Scientist: The target is a bacterial DUF1810 domain-containing protein: MWYEKIYMVDYKLQRFLDAQQGVYNQALAEVKNGKKYSHWIWYIFPQLKGLGMSYNSQYYGICGKEEAEAYLAHPILGVRLREITTVFLQLKGKTAVDVFGGLDAMKVLSCMTLFNEVASDDLFQKVIDLYFQGRLDETTKKILNKY

The starting antibody Fv, numbered sequentially along each chain, is: VH: DVQLQESGPSLVKPSQTLSLTCSVTGDSITSQFWSWIRKFPGNRLEYMGFVNSKGFFFYNPSLKSRISITRDTSKNQYYLDLNSVTTEDTATYYCANIPGDYWGQGTLVTVSA VL: DIVLTQSPATLSVTPGNSVSLSCRASQSVSNYLHWYQQKSHESPRLLIKYASERLSGIPSRFSGSGSGTDFTLSINSVETEDFGMYFCQQVVTMLLTFGGGTKLEIK

Predicted structure:
Amino acid sequence: MWYEKIYMVDYKLQRFLDAQQGVYNQALAEVKNGKKYSHWIWYIFPQLKGLGMSYNSQYYGICGKEEAEAYLAHPILGVRLREITTVFLQLKGKTAVDVFGGLDAMKVLSCMTLFNEVASDDLFQKVIDLYFQGRLDETTKKILNKY
Amino acid sequence: DVQLQESGPSLVKPSQTLSLTCSVTGDSITSQFWSWIRKFPGNRLEYMGFVNSKGFFFYNPSLKSRISITRDTSKNQYYLDLNSVTTEDTATYYCANIPGDYWGQGTLVTVSA
Amino acid sequence: DIVLTQSPATLSVTPGNSVSLSCRASQSVSNYLHWYQQKSHESPRLLIKYASERLSGIPSRFSGSGSGTDFTLSINSVETEDFGMYFCQQVVTMLLTFGGGTKLEIK
Repeated sequence: MWYEKIYMVDYKLQRFLDAQQGVYNQALAEVKNGKKYSHWIWYIFPQLKGLGMSYNSQYYGICGKEEAEAYLAHPILGVRLREITTVFLQLKGKTAVDVFGGLDAMKVLSCMTLFNEVASDDLFQKVIDLYFQGRLDETTKKILNKY
Repeated sequence: DVQLQESGPSLVKPSQTLSLTCSVTGDSITSQFWSWIRKFPGNRLEYMGFVNSKGFFFYNPSLKSRISITRDTSKNQYYLDLNSVTTEDTATYYCANIPGDYWGQGTLVTVSA
Repeated sequence: DIVLTQSPATLSVTPGNSVSLSCRASQSVSNYLHWYQQKSHESPRLLIKYASERLSGIPSRFSGSGSGTDFTLSINSVETEDFGMYFCQQVVTMLLTFGGGTKLEIK
């Protein structure tokens, strides 16, 4: 049953809650001000596992659609991701590279692509359309199709 | 201003289904996470489950075979169904948002023959 | 499941004195712990979120502290309106479990 699967995944999600403690408000403020200065991309804009080789890419990698669904369903994590994504969407006169830098902008695209796959609304698609000319992260799409 | 109001029967017979409605005003039911909580005699609170802004639901595993939470976005309402009730389900039932800064007034439901 | 153990179960205090209420989690919840007050015949009222963040409109005599497994709600100079039940709630898991409560009553 869906709720049992999500209950089981809850324990994996605590790694995000722990990492975001004391950091989320800083990340939100940096994005609101139009420039990321601190190192938080992996656990604020999570990406699918398998896209990078670093410790953080592996530890904070989302394992598949079920974990992504659980992340968005989580009363804290889902709310935070939607909040910071909305703040990013509302910036004026900025490119994704202006805000995040080149490498981290690609991680944001991967995040938006992943969560757009499991979301029932268009928030993440709006970011993809506005900042990435509607171009999805195709590597993320390929990996999701294997799960 | 956001307001929540529980409605439904105050008396239910054992083995029947307890059905409650939460009416939300001042906000769209699609903008937050909405939950059911109950308080037993003796002041113990039990979290029953929630429906999120996108219609995804979560149920307390202890209730999983008996509970259903649903919603009707056109009426801005969400619902609790609890099947096969016993006298142990006698409690005050609350609807609330998450993080829990808006609560209904609560409705006492007594299960007795 | 994360179990929250509140102590004491009942705390008797003379108005004007200060008290501390304890909540202990069976495993780390970081700062993801909320405190509620519930007076007789009222709905629960959220006082503190994320261990220490007081909600708007909550008197400054209420404060929260702690992280990990041990949390404290402090009430400086208890007023007669403060008597009632106090609950902690963890919000790490989707099952948002509550503690058993502490009853604050007049001595």

Colleague: All structures and outcomes here come from computation, not experiment.

Scientist: What's your best estimate for binding with valine in place of heavy-chain Phe33 and tyrosine in place of heavy-chain Asn52?

Colleague: Stronger, by this estimate, so this variant becomes the incumbent. Valine keeps only target Ala73, releasing His74 and Pro75. Tyrosine packs against target Glu69, Leu72 and Ala73, where asparagine hardly reached. The pose shifts, and heavy-chain Ser53 gains a hydrogen bond to target Glu69. Neither edit can be credited alone.

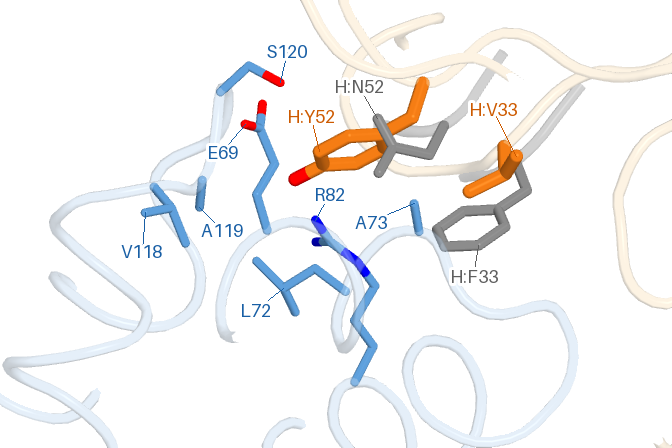
Heavy-chain Tyr52 and Val33 near target Glu69, Leu72 and Ala73, with the old binder overlaid on the new pose, old side chains gray, new ones orange and target residues blue. The close-ups each come from a single predicted structure, whose polar contacts are dashed; the text goes by what most predictions agree on, which may be fewer bonds.

Scientist: Real talk: is it bad news to put isoleucine in place of heavy-chain Tyr52, valine in place of heavy-chain Tyr59 and Ile98, and tyrosine in place of light-chain Met94?

Colleague: Yes, predicted binding suffers badly, and no reliable pose emerges. In the incumbent, these residues meet target Glu69, Tyr3, Pro75 and His74, respectively. Shortening three side chains may loosen several contacts at once.

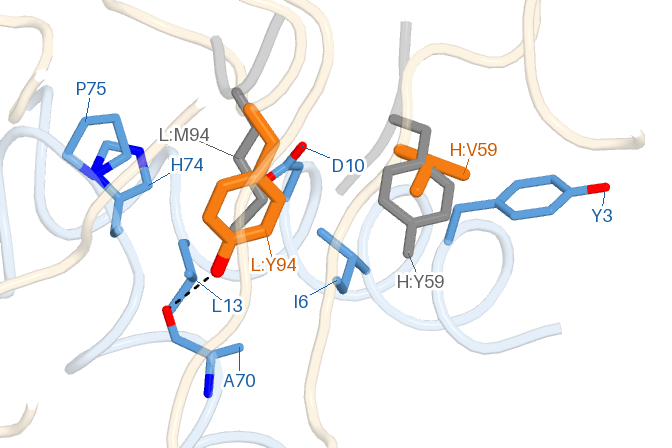
Light-chain Tyr94 and heavy-chain Val59 with target Tyr3, Asp10 and His74.

Scientist: Categorise methionine in place of heavy-chain Gly55 with leucine in place of light-chain Met94.

Colleague: Strongly affinity-reducing, as modelled, with the docking uncertain. The incumbent's Gly55 only grazes target Trp2, while Met94 lies against target Ile6, Asp10 and His74. Glycine may permit a loop shape that methionine strains, but the edits aren't separated.

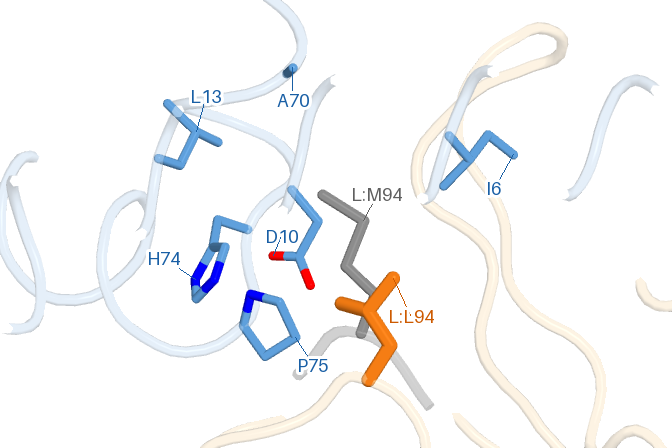
Light-chain Leu94 with target Ile6, Asp10 and His74.

Scientist: Your estimate for serine in place of heavy-chain Thr30, valine in place of heavy-chain Gly55, phenylalanine in place of light-chain Tyr32 and tyrosine in place of light-chain Thr93?

Colleague: Binding weakens greatly, by this estimate, with no dependable pose. The incumbent's Tyr32 hydrogen-bonds to target Arg80 and the Leu17 backbone, and phenylalanine lacks its hydroxyl. Thr30's packing on target Ser120 is also at risk, and Gly55 is again replaced.

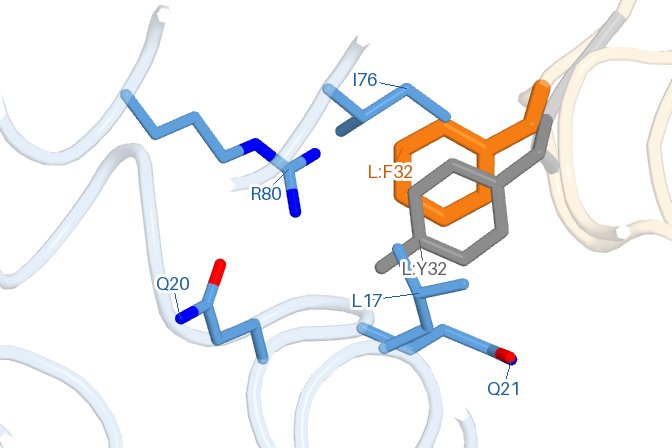
Light-chain Phe32 with target Leu17, Ile76 and Arg80.

Scientist: Is asparagine in place of heavy-chain Pro99, with valine in place of light-chain Tyr32, bad news?

Colleague: Yes, predicted binding falls steeply, and the placement is unreliable. Valine lacks both the hydroxyl and the ring that covers target Leu17, Ile76 and Arg80. Polar asparagine may also suit target Val79 less than proline does.

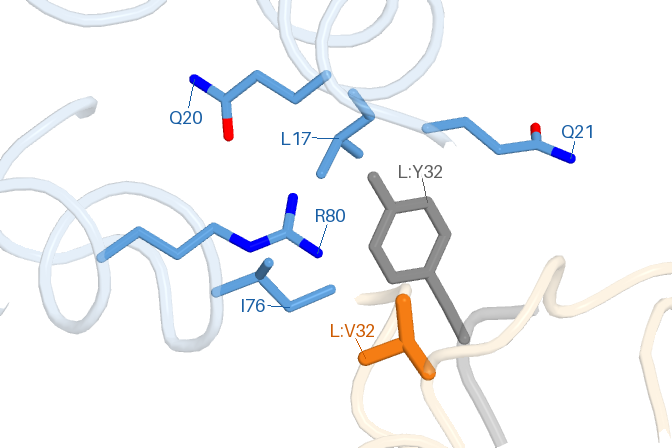
Light-chain Val32 with target Leu17, Ile76 and Arg80.

Scientist: Categorise leucine in place of heavy-chain Val33 with tyrosine in place of light-chain Leu96.

Colleague: Sharply affinity-reducing in the prediction, without a trustworthy pose. The incumbent's residues rest on target Ala73 and Pro75, respectively. Tyrosine might crowd Pro75; size alone is a poor argument against leucine, since phenylalanine fitted there originally.

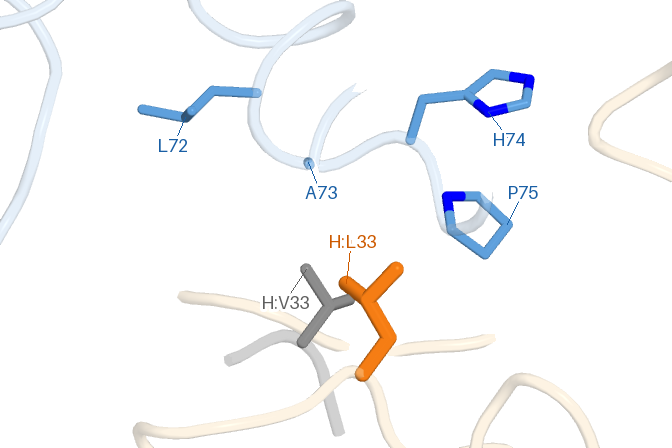
Heavy-chain Leu33 with target Ala73, His74 and Pro75.

Scientist: What do you estimate for leucine in place of heavy-chain Tyr52 and Ile98, and valine in place of heavy-chain Phe58 and light-chain Leu96?

Colleague: Much weaker binding, by this estimate, and no convincing pose. Two rings disappear, one from target Glu69, Leu72 and Ala73, the other from Ile6 and Tyr7. Smaller aliphatic groups probably cover less, and two contacts with target Pro75 are altered too.

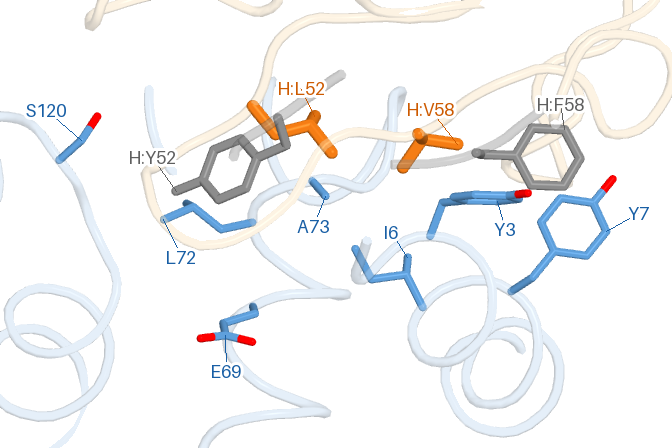
Heavy-chain Leu52 and Val58 with target Ile6, Tyr7, Glu69 and Ala73.

Scientist: Frankly, is arginine in place of heavy-chain Ser31, with methionine in place of heavy-chain Phe57, bad news?

Colleague: No, predicted binding rises, and both edits carry forward. Arginine packs against target Asp121, which serine only brushed. Their opposite charges may help, although no salt bridge appears. Methionine gives up the packing and backbone hydrogen bond to target Trp2.

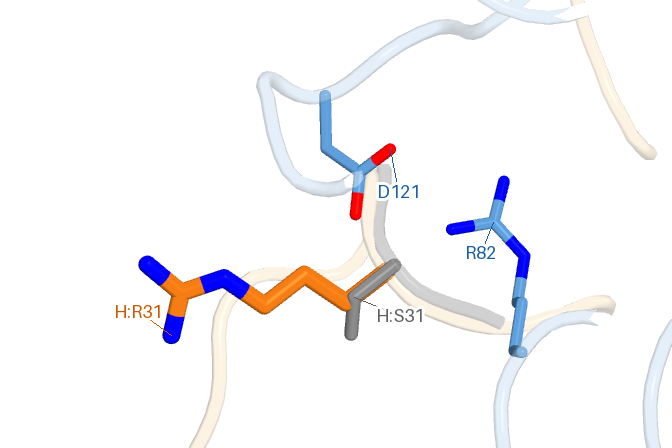
Heavy-chain Arg31 with target Arg82 and Asp121.

Scientist: Categorise isoleucine in place of heavy-chain Phe56, lysine in place of heavy-chain Pro99, aspartate in place of light-chain Glu53 and serine in place of light-chain Leu96.

Colleague: Heavily affinity-reducing, as computed, with no secure pose. The incumbent's Phe56 spans target Ile6, Glu69, Ala70 and Ala73; isoleucine offers less surface and no compensating charge. Shorter aspartate may miss Glu53's hydrogen bond to target Asn25.

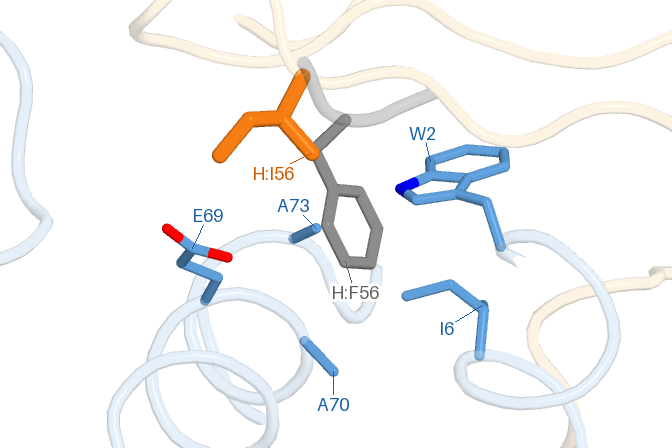
Heavy-chain Ile56 with target Ile6, Glu69, Ala70 and Ala73.

Scientist: Your best estimate for histidine in place of heavy-chain Phe50 and alanine in place of light-chain Ser30?

Colleague: Binding weakens greatly, by this estimate, and the pose is in doubt. Histidine brings polarity where phenylalanine meets nonpolar target Ala73, and alanine lacks the hydroxyl for serine's hydrogen bond to target Gln21. Either could matter.

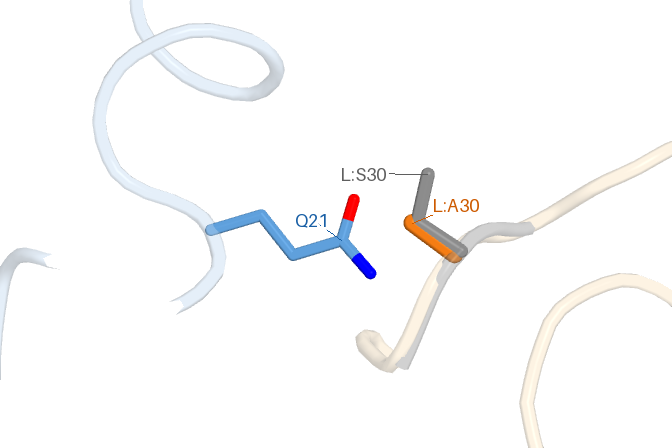
Light-chain Ala30 with target Gln21, the variant overlaid on the earlier design's pose.

Scientist: In the light chain, is it bad news to put tyrosine in place of Asn31, histidine in place of Thr93, and glutamine in place of Val91 and Met94?

Colleague: Yes, predicted binding suffers severely, leaving no credible pose. The incumbent's Val91 meets target Ile76, and Met94 meets target Asp10, Ala70 and His74. Burying polar amides there is probably costly. The other two residues make only glancing contact.

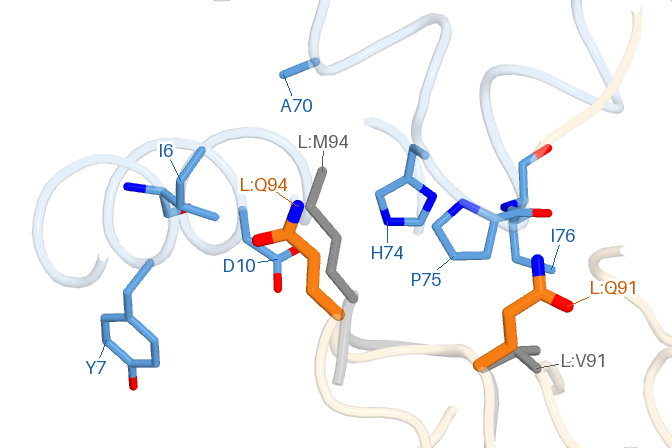
Light-chain Gln94 and Gln91 with target Asp10, His74 and Ile76, the variant overlaid on the earlier design's pose.

Scientist: Categorise tryptophan in place of both heavy-chain Phe58 and Tyr59.

Colleague: Strongly affinity-reducing, as predicted, with no settled pose. In the incumbent, Phe58 sits against target Ile6 and Tyr59 skims target Tyr3. Two neighbouring indoles may be too bulky.

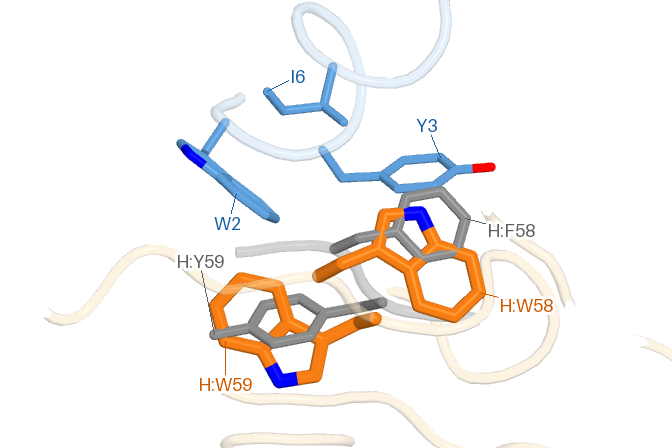
Heavy-chain Trp58 and Trp59 with target Trp2, Tyr3 and Ile6.

Scientist: How do you estimate binding with arginine in place of heavy-chain Phe56 and leucine in place of light-chain Met94?

Colleague: Stronger, by this estimate, making a new incumbent. Arginine trades broad packing for a salt bridge to target Glu69. Leucine loses target Ala70 but keeps His74 and the backbone hydrogen bond to Asp10. The pose shifts, and heavy-chain Lys54 gains a hydrogen bond to target Glu117's backbone. Leucine's tolerance here suggests that replacing heavy-chain Gly55 caused the earlier loss, though the background differs.

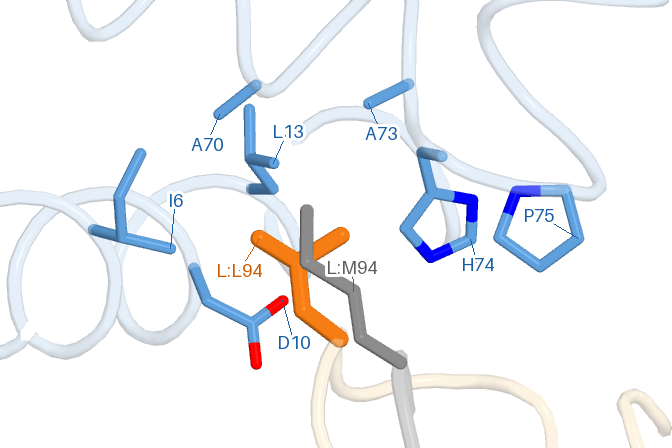
Light-chain Leu94 with target Asp10, Ala70 and His74.

Scientist: Real talk: is isoleucine in place of light-chain Leu55, with threonine in place of light-chain Leu96, bad news?

Colleague: Yes, predicted binding suffers. Position 55 has no steady target contact either way, and position 96 still just grazes target Pro75. Light-chain Tyr32 loses a hydrogen bond to target Gln21's backbone, so the effect may be indirect.

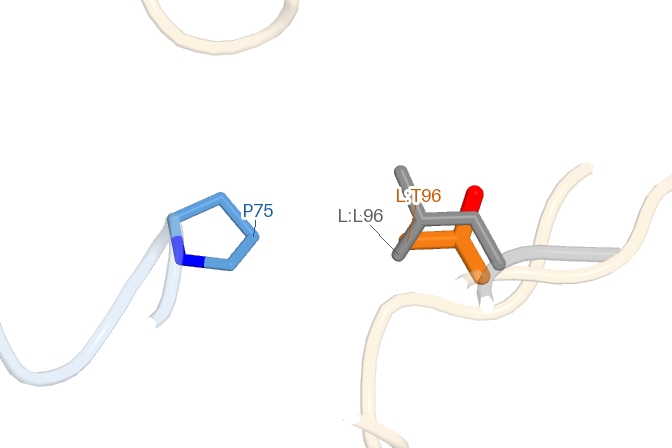
Light-chain Thr96 with target Pro75.

Scientist: Categorise phenylalanine in place of both light-chain Tyr50 and Leu94.

Colleague: Affinity-reducing, as modelled. Phe50 still meets target Ile76, and Phe94 adds target Ile6, Ala70 and Pro75. But light-chain Ser28, Ser30 and Val91 lose hydrogen bonds to target Gln14, Asp18 and His74, respectively. Extra packing apparently doesn't compensate.

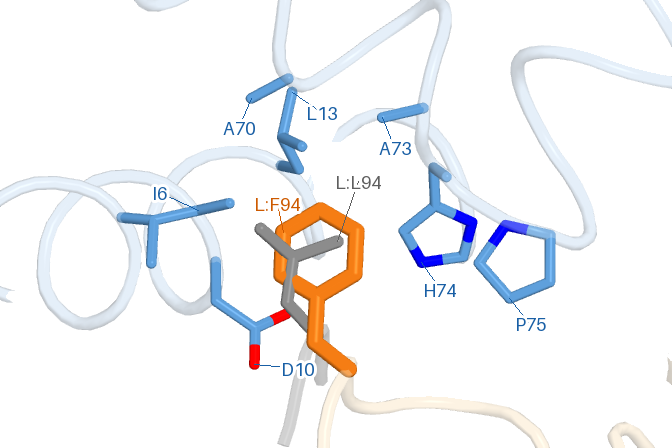
Light-chain Phe94 with target Ile6, Ala70, His74 and Pro75.

Scientist: Your estimate for tyrosine in place of heavy-chain Trp34, glutamine in place of heavy-chain Met57 and light-chain His34, and threonine in place of light-chain Leu96?

Colleague: Binding strengthens, by this estimate, and all four edits stay. These residues touch the target faintly or not at all, before and after, so their contacts don't explain it. Elsewhere, heavy-chain Ser53 regains its hydrogen bond to target Glu69 and heavy-chain Thr30 packs against target Ser120, while light-chain Ser28 and Ser30 lose hydrogen bonds.

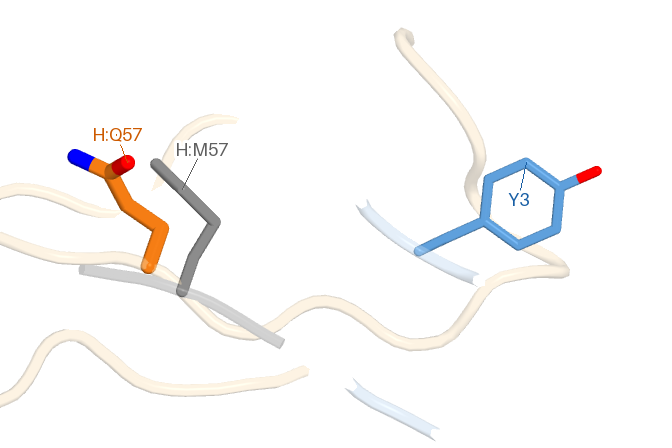
Heavy-chain Gln57 with target Tyr3.

Scientist: Which design is best overall?

Colleague: That last variant, predicted to bind far better than the start, with a confidently modelled interface: VH: DVQLQESGPSLVKPSQTLSLTCSVTGDSITRQVYSWIRKFPGNRLEYMGFVYSKGRQFYNPSLKSRISITRDTSKNQYYLDLNSVTTEDTATYYCANIPGDYWGQGTLVTVSA VL: DIVLTQSPATLSVTPGNSVSLSCRASQSVSNYLQWYQQKSHESPRLLIKYASERLSGIPSRFSGSGSGTDFTLSINSVETEDFGMYFCQQVVTLLTTFGGGTKLEIK

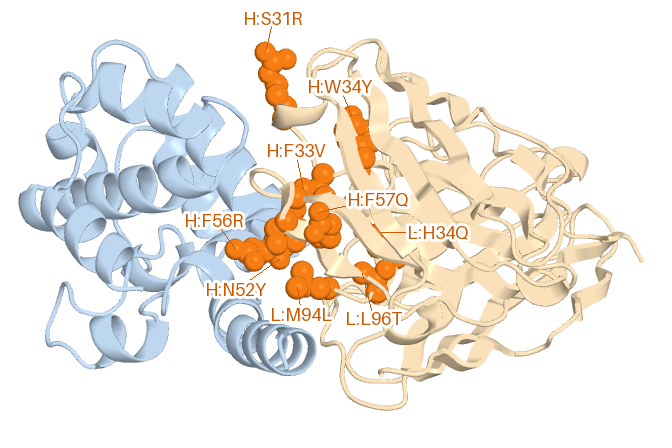
The final complex, target pale blue and binder pale orange, with side chains that differ from the start as orange spheres.

Scientist: What does this target want from a binder?

Colleague: The predictions favor nonpolar cover for target Ala73, Pro75 and Ile76, supplied by heavy-chain Val33, Phe50 and Ile98 and light-chain Val91. Around target Glu69, they favor an aromatic ring, a hydroxyl and a positive charge: heavy-chain Tyr52, Ser53 and Arg56. Heavy-chain Arg31 meets target Asp121, and heavy-chain Phe58 covers target Ile6.

Light-chain Tyr32 and Tyr50 both pack against and hydrogen-bond to target Arg80. Light-chain position 94 suits leucine or methionine, beside target His74 and with its backbone bonded to target Asp10.

Variants fare worse when they remove those tyrosines, replace heavy-chain Gly55, double up tryptophans at heavy-chain 58 and 59, or put aromatic or polar groups at light-chain 94. Every variant combines edits, so these preferences remain inferences.